The target is a bacterial YbaK/aminoacyl-tRNA synthetase-associated domain-containing protein.

Target sequence: MIPEKVRRILTENGLVALEFAPGSTPTSETAAQQIGVQVGQIAKSMVLKAKTGCYYLVICPGDLRICNKKAKKIIGSRVRMAQASETQQVTGFKPGGVCPFGVDNLDILIDERLAQYQTIYPAAGTDASGVAVTFSQLQTITAARVVDIMLEDR

Starting minibinder: GEEEEIERAIEIEVEYAKYLLVDAGLEDFLESHIEWVDEEPGDNEELKEIRERLKRLRAFVREYGETEEGKRLAMRLFRRYVEAVARQ

Co-folded model of the target and the binder:
């Protein structure tokens, strides 16, 4: 069930959530298959904790991994992936359902590679939901800072 | 009670790790936590134990994490790690 805070934001922006059968989209790959898109179009949300005590939500392609060296330079501090309890406390979302909508207590970063796609698909606050958006829409809605934070392919 | 709260916290951490493992993210999680612990000042015995548990789990995931059996066993080891941390 999509959280009320997320549903309100989607409605205010003329967006409609895609809802899937429970357990049908446990990975970016399965979500991409259900939607019929490339895995890189899945905009996954990863929460990082910095040594400063601040948290960051990183919106990134579903087929790429965050580069810790780039994250350290961008944030100015060593980071680690947040624990589930930390993520739930700072975002209000349960594990698997983290999305960038309605999060107010952390900085949001979005990886530039998502801009290569006409449409990208963040979650809508559950582990079986998504929403079709453009890069510009998502950036505007979330006020995300555009960064280069992923591990590079050779 | 307090015991129930600890068990719930463990279950939340394990549930999240299942999500990470299926999406090939558990190794990244472990790497970032090892680097984090390596930068903590001091020679606290709890930090030493946490570091060793993380390094063993990382080694196991690297060696066996590509198979379904290896993934299942990795989750059992992760649960034990979380239990140890939660009860300190």
């Amino acid at each position: 069930m999509i959280p009320e805070k997320v549903r309100r934001i989607l409605t205010e922006n003329g967006l409609v959530a895609l809802e899937f059968a429970p357990g049908s989209t446990p990975t970016s790959e399965t979500a991409a298959q259900q939607i019929g898109v490339q895995v890189g179009q899945i905009a996954k949300s990863m929460v990082l904790k910095a040594k400063t005590g601040c948290y960051y939500l990183v919106i990134c392609p579903g087929d790429l991994r965050i580069c810790n060296k780039k994250a350290k330079k961008i944030i100015g501090s060593r980071v680690r992936m947040a624990q589930a309890s930390e993520t739930q406390q700072v975002t209000g979302f349960k594990p698997g359902g983290v999305c960038p909508f309605g999060v107010d207590n952390l900085d949001i970063l979005i990886d530039e590679r998502l801009a290569q796609y006409q449409t990208i698909y963040p979650a809508a606050g559950t582990d079986a939901s998504g929403v079709a958006v453009t890069f510009s829409q998502l950036q505007t809605i979330t006020a995300a800072r555009v960064v280069d934070i992923m591990l590079e392919d050779r | 009670g307090e015991e129930e709260e600890i068990e719930r916290a463990i279950e939340i951490e394990v549930e999240y790790a299942k999500y990470l493992l299926v999406d090939a993210g558990l190794e990244d999680f472990l790497e970032s936590h090892i680097e984090w612990v390596d930068e903590e000042p001091g020679d606290n015995e709890e930090l030493k134990e946490i570091r060793e548990r993380l390094k063993r789990l990382r080694a196991f995931v690297r060696e066996y994490g590509e198979t379904e059996e290896g993934k299942r066993l990795a989750m059992r080891l992760f649960r034990r790690y979380v239990e140890a941390v939660a009860r300190q």

All the structures and binding outcomes here come from computer prediction, and none has been measured in the lab.

The first variant substitutes E to P at position 13 and E to S at position 35, and is predicted to diminish binding sharply. In the starting design, E13 on the binder's first helix hydrogen bonds to the backbone of target A84 and S85 and to the S85 side chain. Binder E35, on the second helix, forms a salt bridge with target R78. Proline cannot supply those hydrogen bonds and tends to distort a helix, while serine is short and uncharged. The variant has no reliable pose to inspect, so either substitution could be responsible. The starting design remains the incumbent, the best design so far.

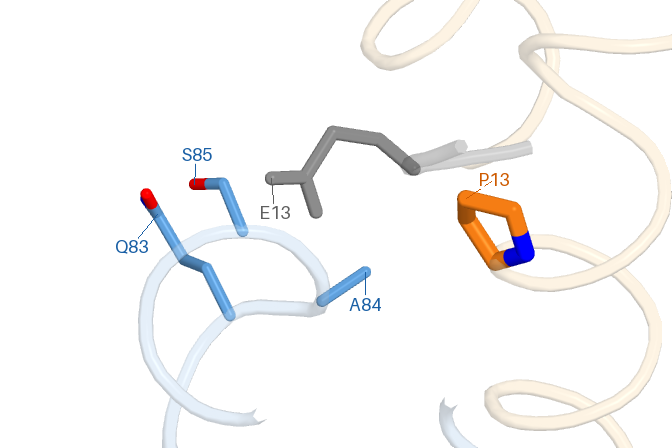
E to P at binder position 13 beside target Q83, A84 and S85, with the old side chain in gray, the new one in orange and the target's residues in blue. In every panel, a dashed line is a polar contact in that particular model; the discussion ignores those that don't recur across predictions.

Combining Y to F at position 19 with F to H at position 29 is expected to hurt badly. Binder Y19 rests against G96 in a target loop, and binder F29 packs against target M81 and Q83. The first substitution only removes a hydroxyl, whereas the second puts a smaller, more polar ring next to a greasy methionine. That makes position 29 a plausible suspect, but the prediction gives no dependable complex and the two effects cannot be separated. Neither is kept.

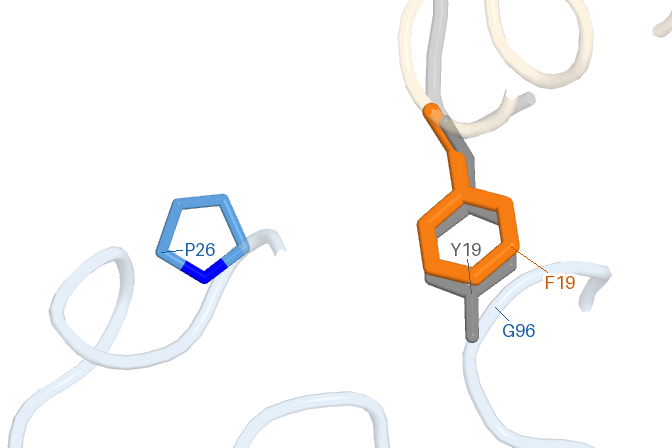
Y to F at binder position 19, shown with target P26 and G96.

On its own, L to V at position 20 is predicted to diminish binding. The leucine extends from the binder's first helix to M81 on a target strand, and the valine makes no consistent contact with the target. Both are hydrophobic, so the likely problem is reach: valine is a carbon shorter and branches close to the backbone, which also suits a helix less well. Leucine stays.

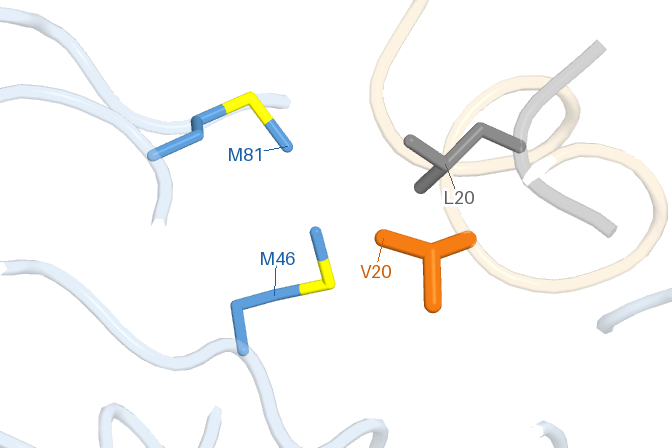
L to V at binder position 20, near target M46 and M81.

Next comes E to M at position 39, which is expected to hurt. Binder E39, at the end of the second helix, forms a salt bridge with target R78. The methionine instead lies against target K51 and R80, and the binder shifts. Its W36 gains packing and a hydrogen bond at target M81, but its I12, F29 and S32 lose their packing against target A84, M81 and R80, respectively. Contact with lysine and arginine side chains seems a poor trade for a complementary charge and the original fit, and the incumbent stands.

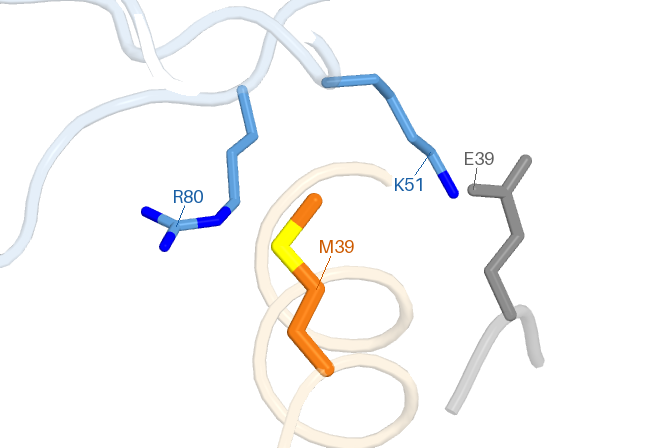
E to M at binder position 39 with target K51 and R80, the old binder overlaid on the new pose.

A variant with I to R at position 12 and D to F at position 23 is also predicted to diminish binding. Binder I12 packs against target A84, while the arginine only grazes A84, S85 and Q88. Binder D23 touches target T27 and hydrogen bonds to the backbone of S28. Phenylalanine packs against both of those target residues but cannot make the bond. Looser packing at one site or the missing polar contact at the other could explain the result, and both substitutions are dropped.

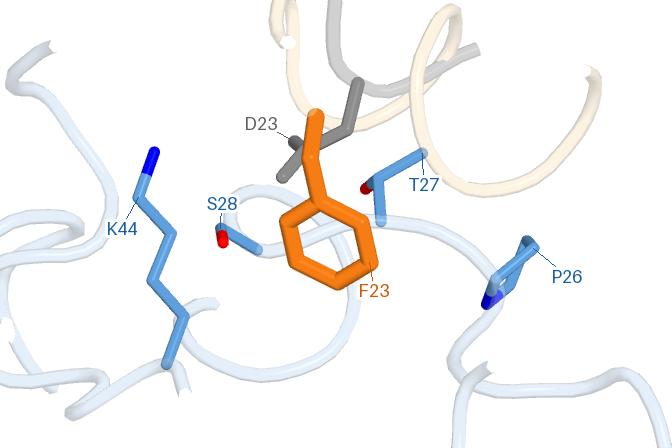
D to F at binder position 23, among target P26, T27, S28 and K44.

Pairing H to D at position 33 with T to S at position 67 is expected to hurt a great deal. Binder H33 packs against target R80 and Q83 and hydrogen bonds to the M81 backbone. Binder T67 sits in a loop with no lasting target contact. Aspartate might look attractive near an arginine, but it lacks histidine's flat ring and ordinarily cannot donate a hydrogen bond. Position 33 is the likelier cause, though it is not isolated and no trustworthy pose emerges. The incumbent is unchanged.

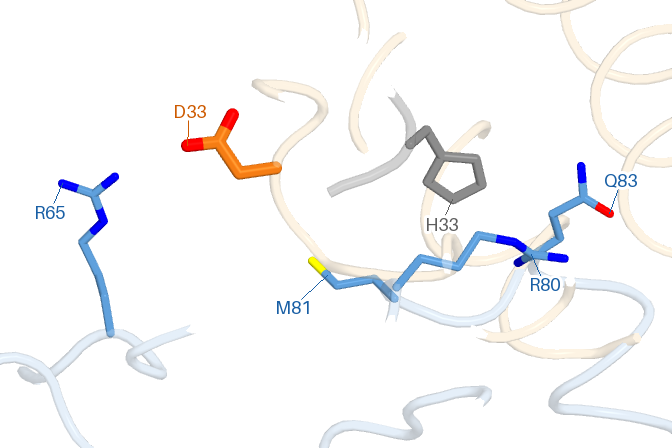
H to D at binder position 33 with target R65, R80, M81 and Q83, the variant placed on the earlier design's pose.

With S to A at position 32, the prediction is for greatly diminished binding. The serine, on the binder's second helix, packs against target R80 and hydrogen bonds to the backbone of M81. Alanine has no hydroxyl and only brushes those residues. The binder moves, picking up salt bridges to target K44 and K51, but its first helix loses packing against target A84, G96 and T27. The inference is that this small hydrogen bond helps fix the position of the whole binder. Serine is retained.

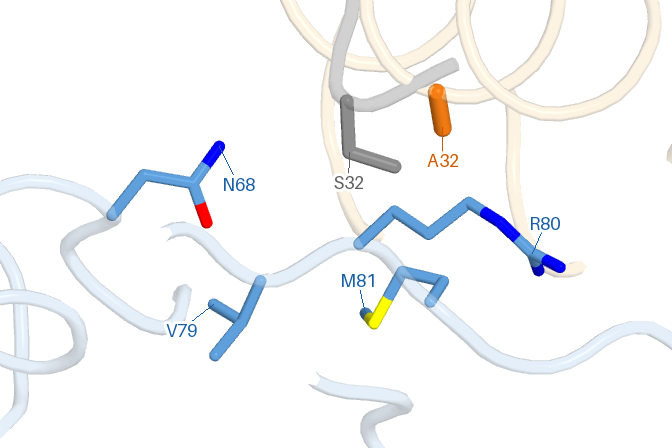
S to A at binder position 32, alongside target N68, V79, R80 and M81.

Substituting F to D at position 29 together with E to Q at position 40 is expected to hurt severely. Aspartate puts a charge where the binder's phenylalanine covers target M81 and touches Q83. Glutamine removes the charge that binder E40, in the loop after the second helix, uses to pair with target K51. No credible pose is found. Both replacements of F29 are more polar and fare badly, which fits a need for hydrophobic contact, although each comes with a second substitution. The starting design is still the incumbent.

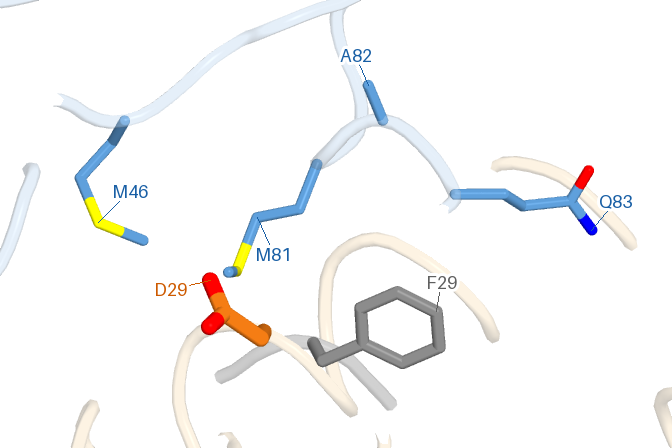
F to D at binder position 29 with target M46, M81, A82 and Q83, the variant superimposed on the earlier design's pose.

Y to F at position 16, combined with L to V at position 20, is predicted to diminish binding drastically. Binder Y16 packs against target Q83, A84 and P95, and binder L20 against M81, but the variant settles into no convincing pose. Since the valine alone costs less, losing the tyrosine hydroxyl appears to add damage, at least in this combination. The starting contacts show no hydrogen bond from that hydroxyl to the target, so they do not explain why. Both are discarded.

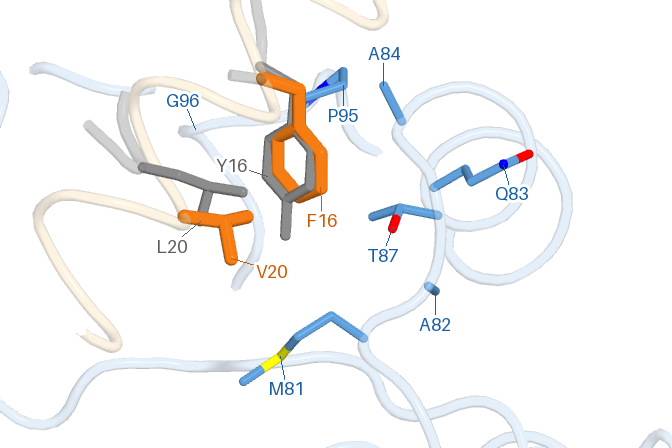
Y to F at binder position 16 and L to V at position 20, with target M81, A82, Q83, A84, T87, P95 and G96.

A variant carrying Y to L at position 19 and E to W at position 39 is expected to hurt considerably. Where the binder's tyrosine packs against target G96, leucine makes only glancing contact with P26 and G96. The tryptophan spreads across target K49, A50, K51, R78, V79 and R80, giving up the glutamate's salt bridge to R78. The pose shifts, and binder D28 also loses its salt bridge to target R65. As with methionine, an uncharged residue at 39 may suit this basic patch poorly, though the leucine could share the blame. The incumbent holds.

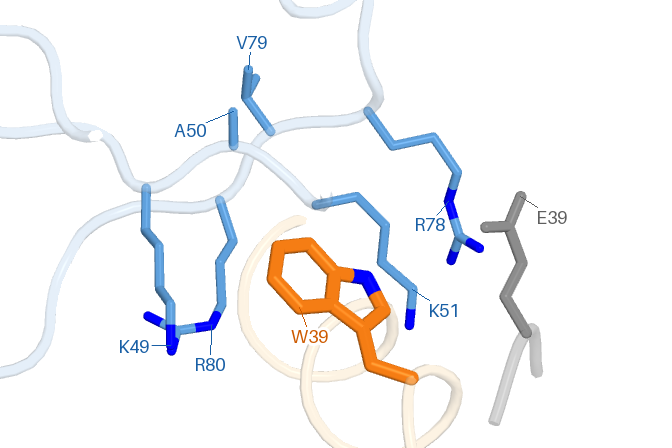
E to W at binder position 39 against target K49, A50, K51, R78, V79 and R80, with the old binder overlaid on the new pose.

Changing W to D at position 36 is predicted to diminish binding steeply. The tryptophan on the binder's second helix lies across target K49, A50, K51, V79 and R80, with a backbone hydrogen bond to K51. With aspartate, the binder has no reliable placement. Despite the positive charges nearby, a short acid apparently cannot replace that broad packing surface, and it is not adopted.

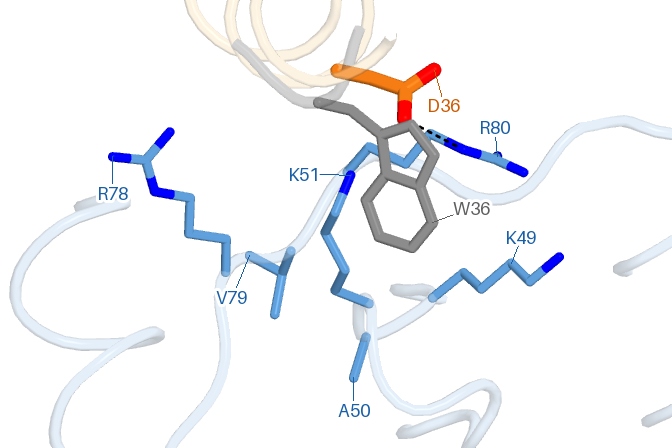
W to D at binder position 36, shown with target K49, A50, K51, R78, V79 and R80.

W to F at position 36 is likewise expected to hurt substantially. Phenylalanine touches the same target residues as tryptophan, plus R78, but the backbone hydrogen bond to K51 disappears. The binder also shifts, and its I12, Y19 and F29 lose their packing against target A84, G96 and M81, respectively. Perhaps the smaller rigid ring can engage this patch only by pulling other contacts out of place. The incumbent keeps its tryptophan.

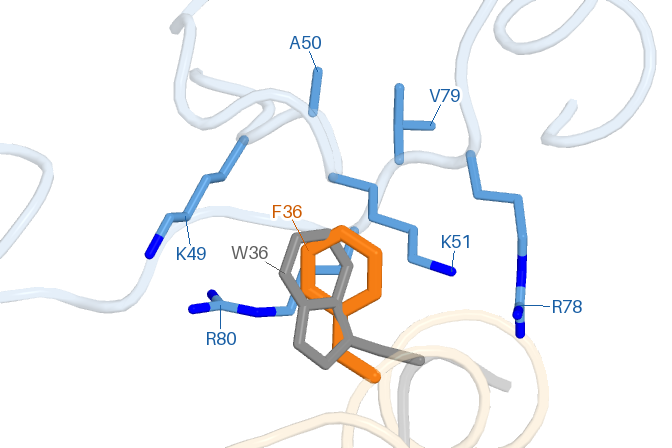
W to F at binder position 36, next to target K49, A50, K51, R78, V79 and R80.

R to E at position 8 together with A to Y at position 24 is predicted to boost binding. Binder position 8 has no persistent target contact with either side chain. A24, at the end of the binder's first helix, has none either, but the tyrosine reaches target M46, L48, I66 and M81, a hydrophobic cluster well suited to a large ring. The binder repositions, so that its D23 forms a salt bridge with target K44 and its S32 packs against M81, while earlier packing against target A84, G96 and T27 is lost. Filling the hydrophobic site is the likeliest source of the gain, although a contribution from the charge reversal cannot be excluded. This variant becomes the incumbent, with both substitutions.

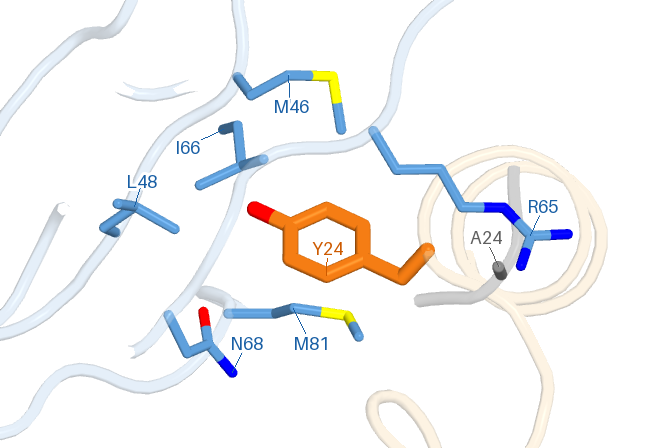
A to Y at binder position 24 with target M46, L48, R65, I66, N68 and M81, the old binder superimposed on the new pose.

On this background, W to M at position 36 is expected to help. In the incumbent's pose, the tryptophan packs against target R80, M81 and Q83 and hydrogen bonds to the M81 backbone. Methionine keeps the packing without the bond. Elsewhere, binder Y16 gains a hydrogen bond to target T87, binder Y19 packs against T27 and binder S32 against R80, while binder Y81 loses its packing against target Q83. A flexible, nonpolar chain may let the helices settle more comfortably. Aspartate and phenylalanine were tried in a design where this position faced a different patch, so the comparison with them is indirect. The methionine variant takes over as the incumbent.

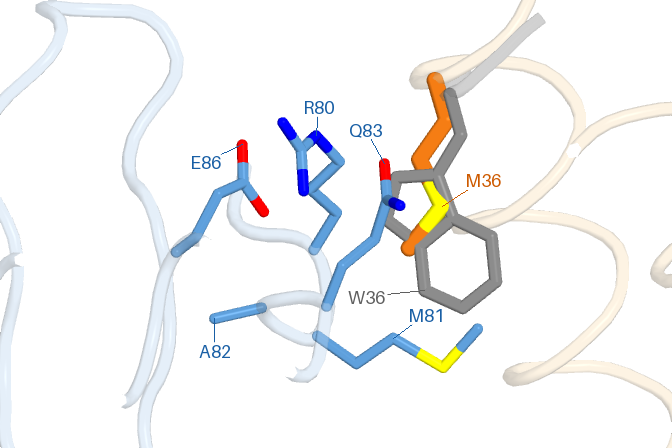
W to M at binder position 36, beside target R80, M81, A82, Q83 and E86.

Y to R at position 19 is predicted to leave binding essentially unchanged. The binder's tyrosine now packs against target P26 and T27, and the arginine lies against G96 instead. One modest loop contact seems to stand in for another, which suggests that this position does not strictly need a ring. With no gain, the incumbent keeps tyrosine.

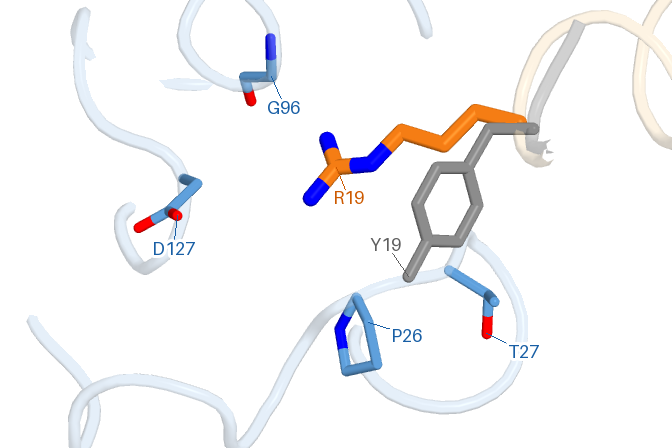
Y to R at binder position 19, with target P26, T27, G96 and D127.

The best design overall carries R to E at position 8, A to Y at position 24 and W to M at position 36. Its interface is modelled with confidence, and it is predicted to bind much better than the starting design.

Final sequence: GEEEEIEEAIEIEVEYAKYLLVDYGLEDFLESHIEMVDEEPGDNEELKEIRERLKRLRAFVREYGETEEGKRLAMRLFRRYVEAVARQ

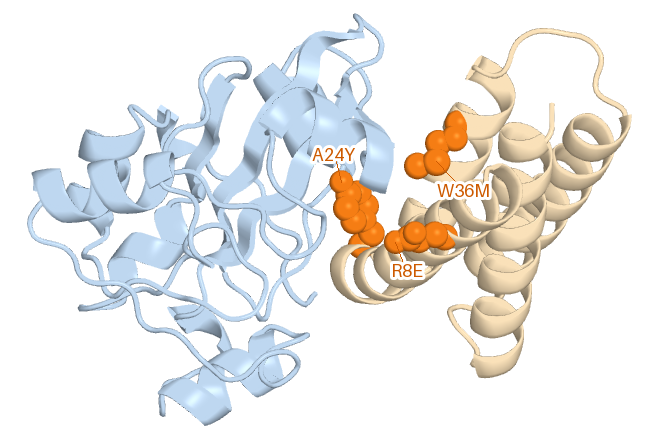
The whole final complex, with the target in pale blue, the binder in pale orange and the side chains that differ from the start as orange spheres.

For this target, the predictions favor hydrophobic coverage of its M81 and the neighboring M46 and L48. On the binder, that means a side chain with leucine's reach at 20, a large aromatic at 24, a nonpolar ring at 29 and, once Y24 is present, a flexible methionine at 36. The evidence for 24 and 29 comes only from paired substitutions.

The favored designs surround this packing with hydrogen bonds. Binder S32 bonds to the target's M81 backbone and has the most direct support, while binder E13 engages target A84 and S85, and binder Y16 reaches T87. Acidic binder residues meet the target's basic ones, with D23 pairing with K44, E35 with R78, E39 with K49 and R80, and E66 with R65. Binder position 19 appears more tolerant, accepting tyrosine or arginine.

The predictions argue against shortening binder L20, removing the hydroxyl of S32, trading the charge of E39 for hydrophobic bulk, or putting aspartate or phenylalanine at 36 in the starting pose. Proline at 13 and aspartate at 29 or 33 also look risky, though none is tested alone. A new contact is best judged by what happens across the whole interface, since several variants gain one locally and are still expected to bind worse.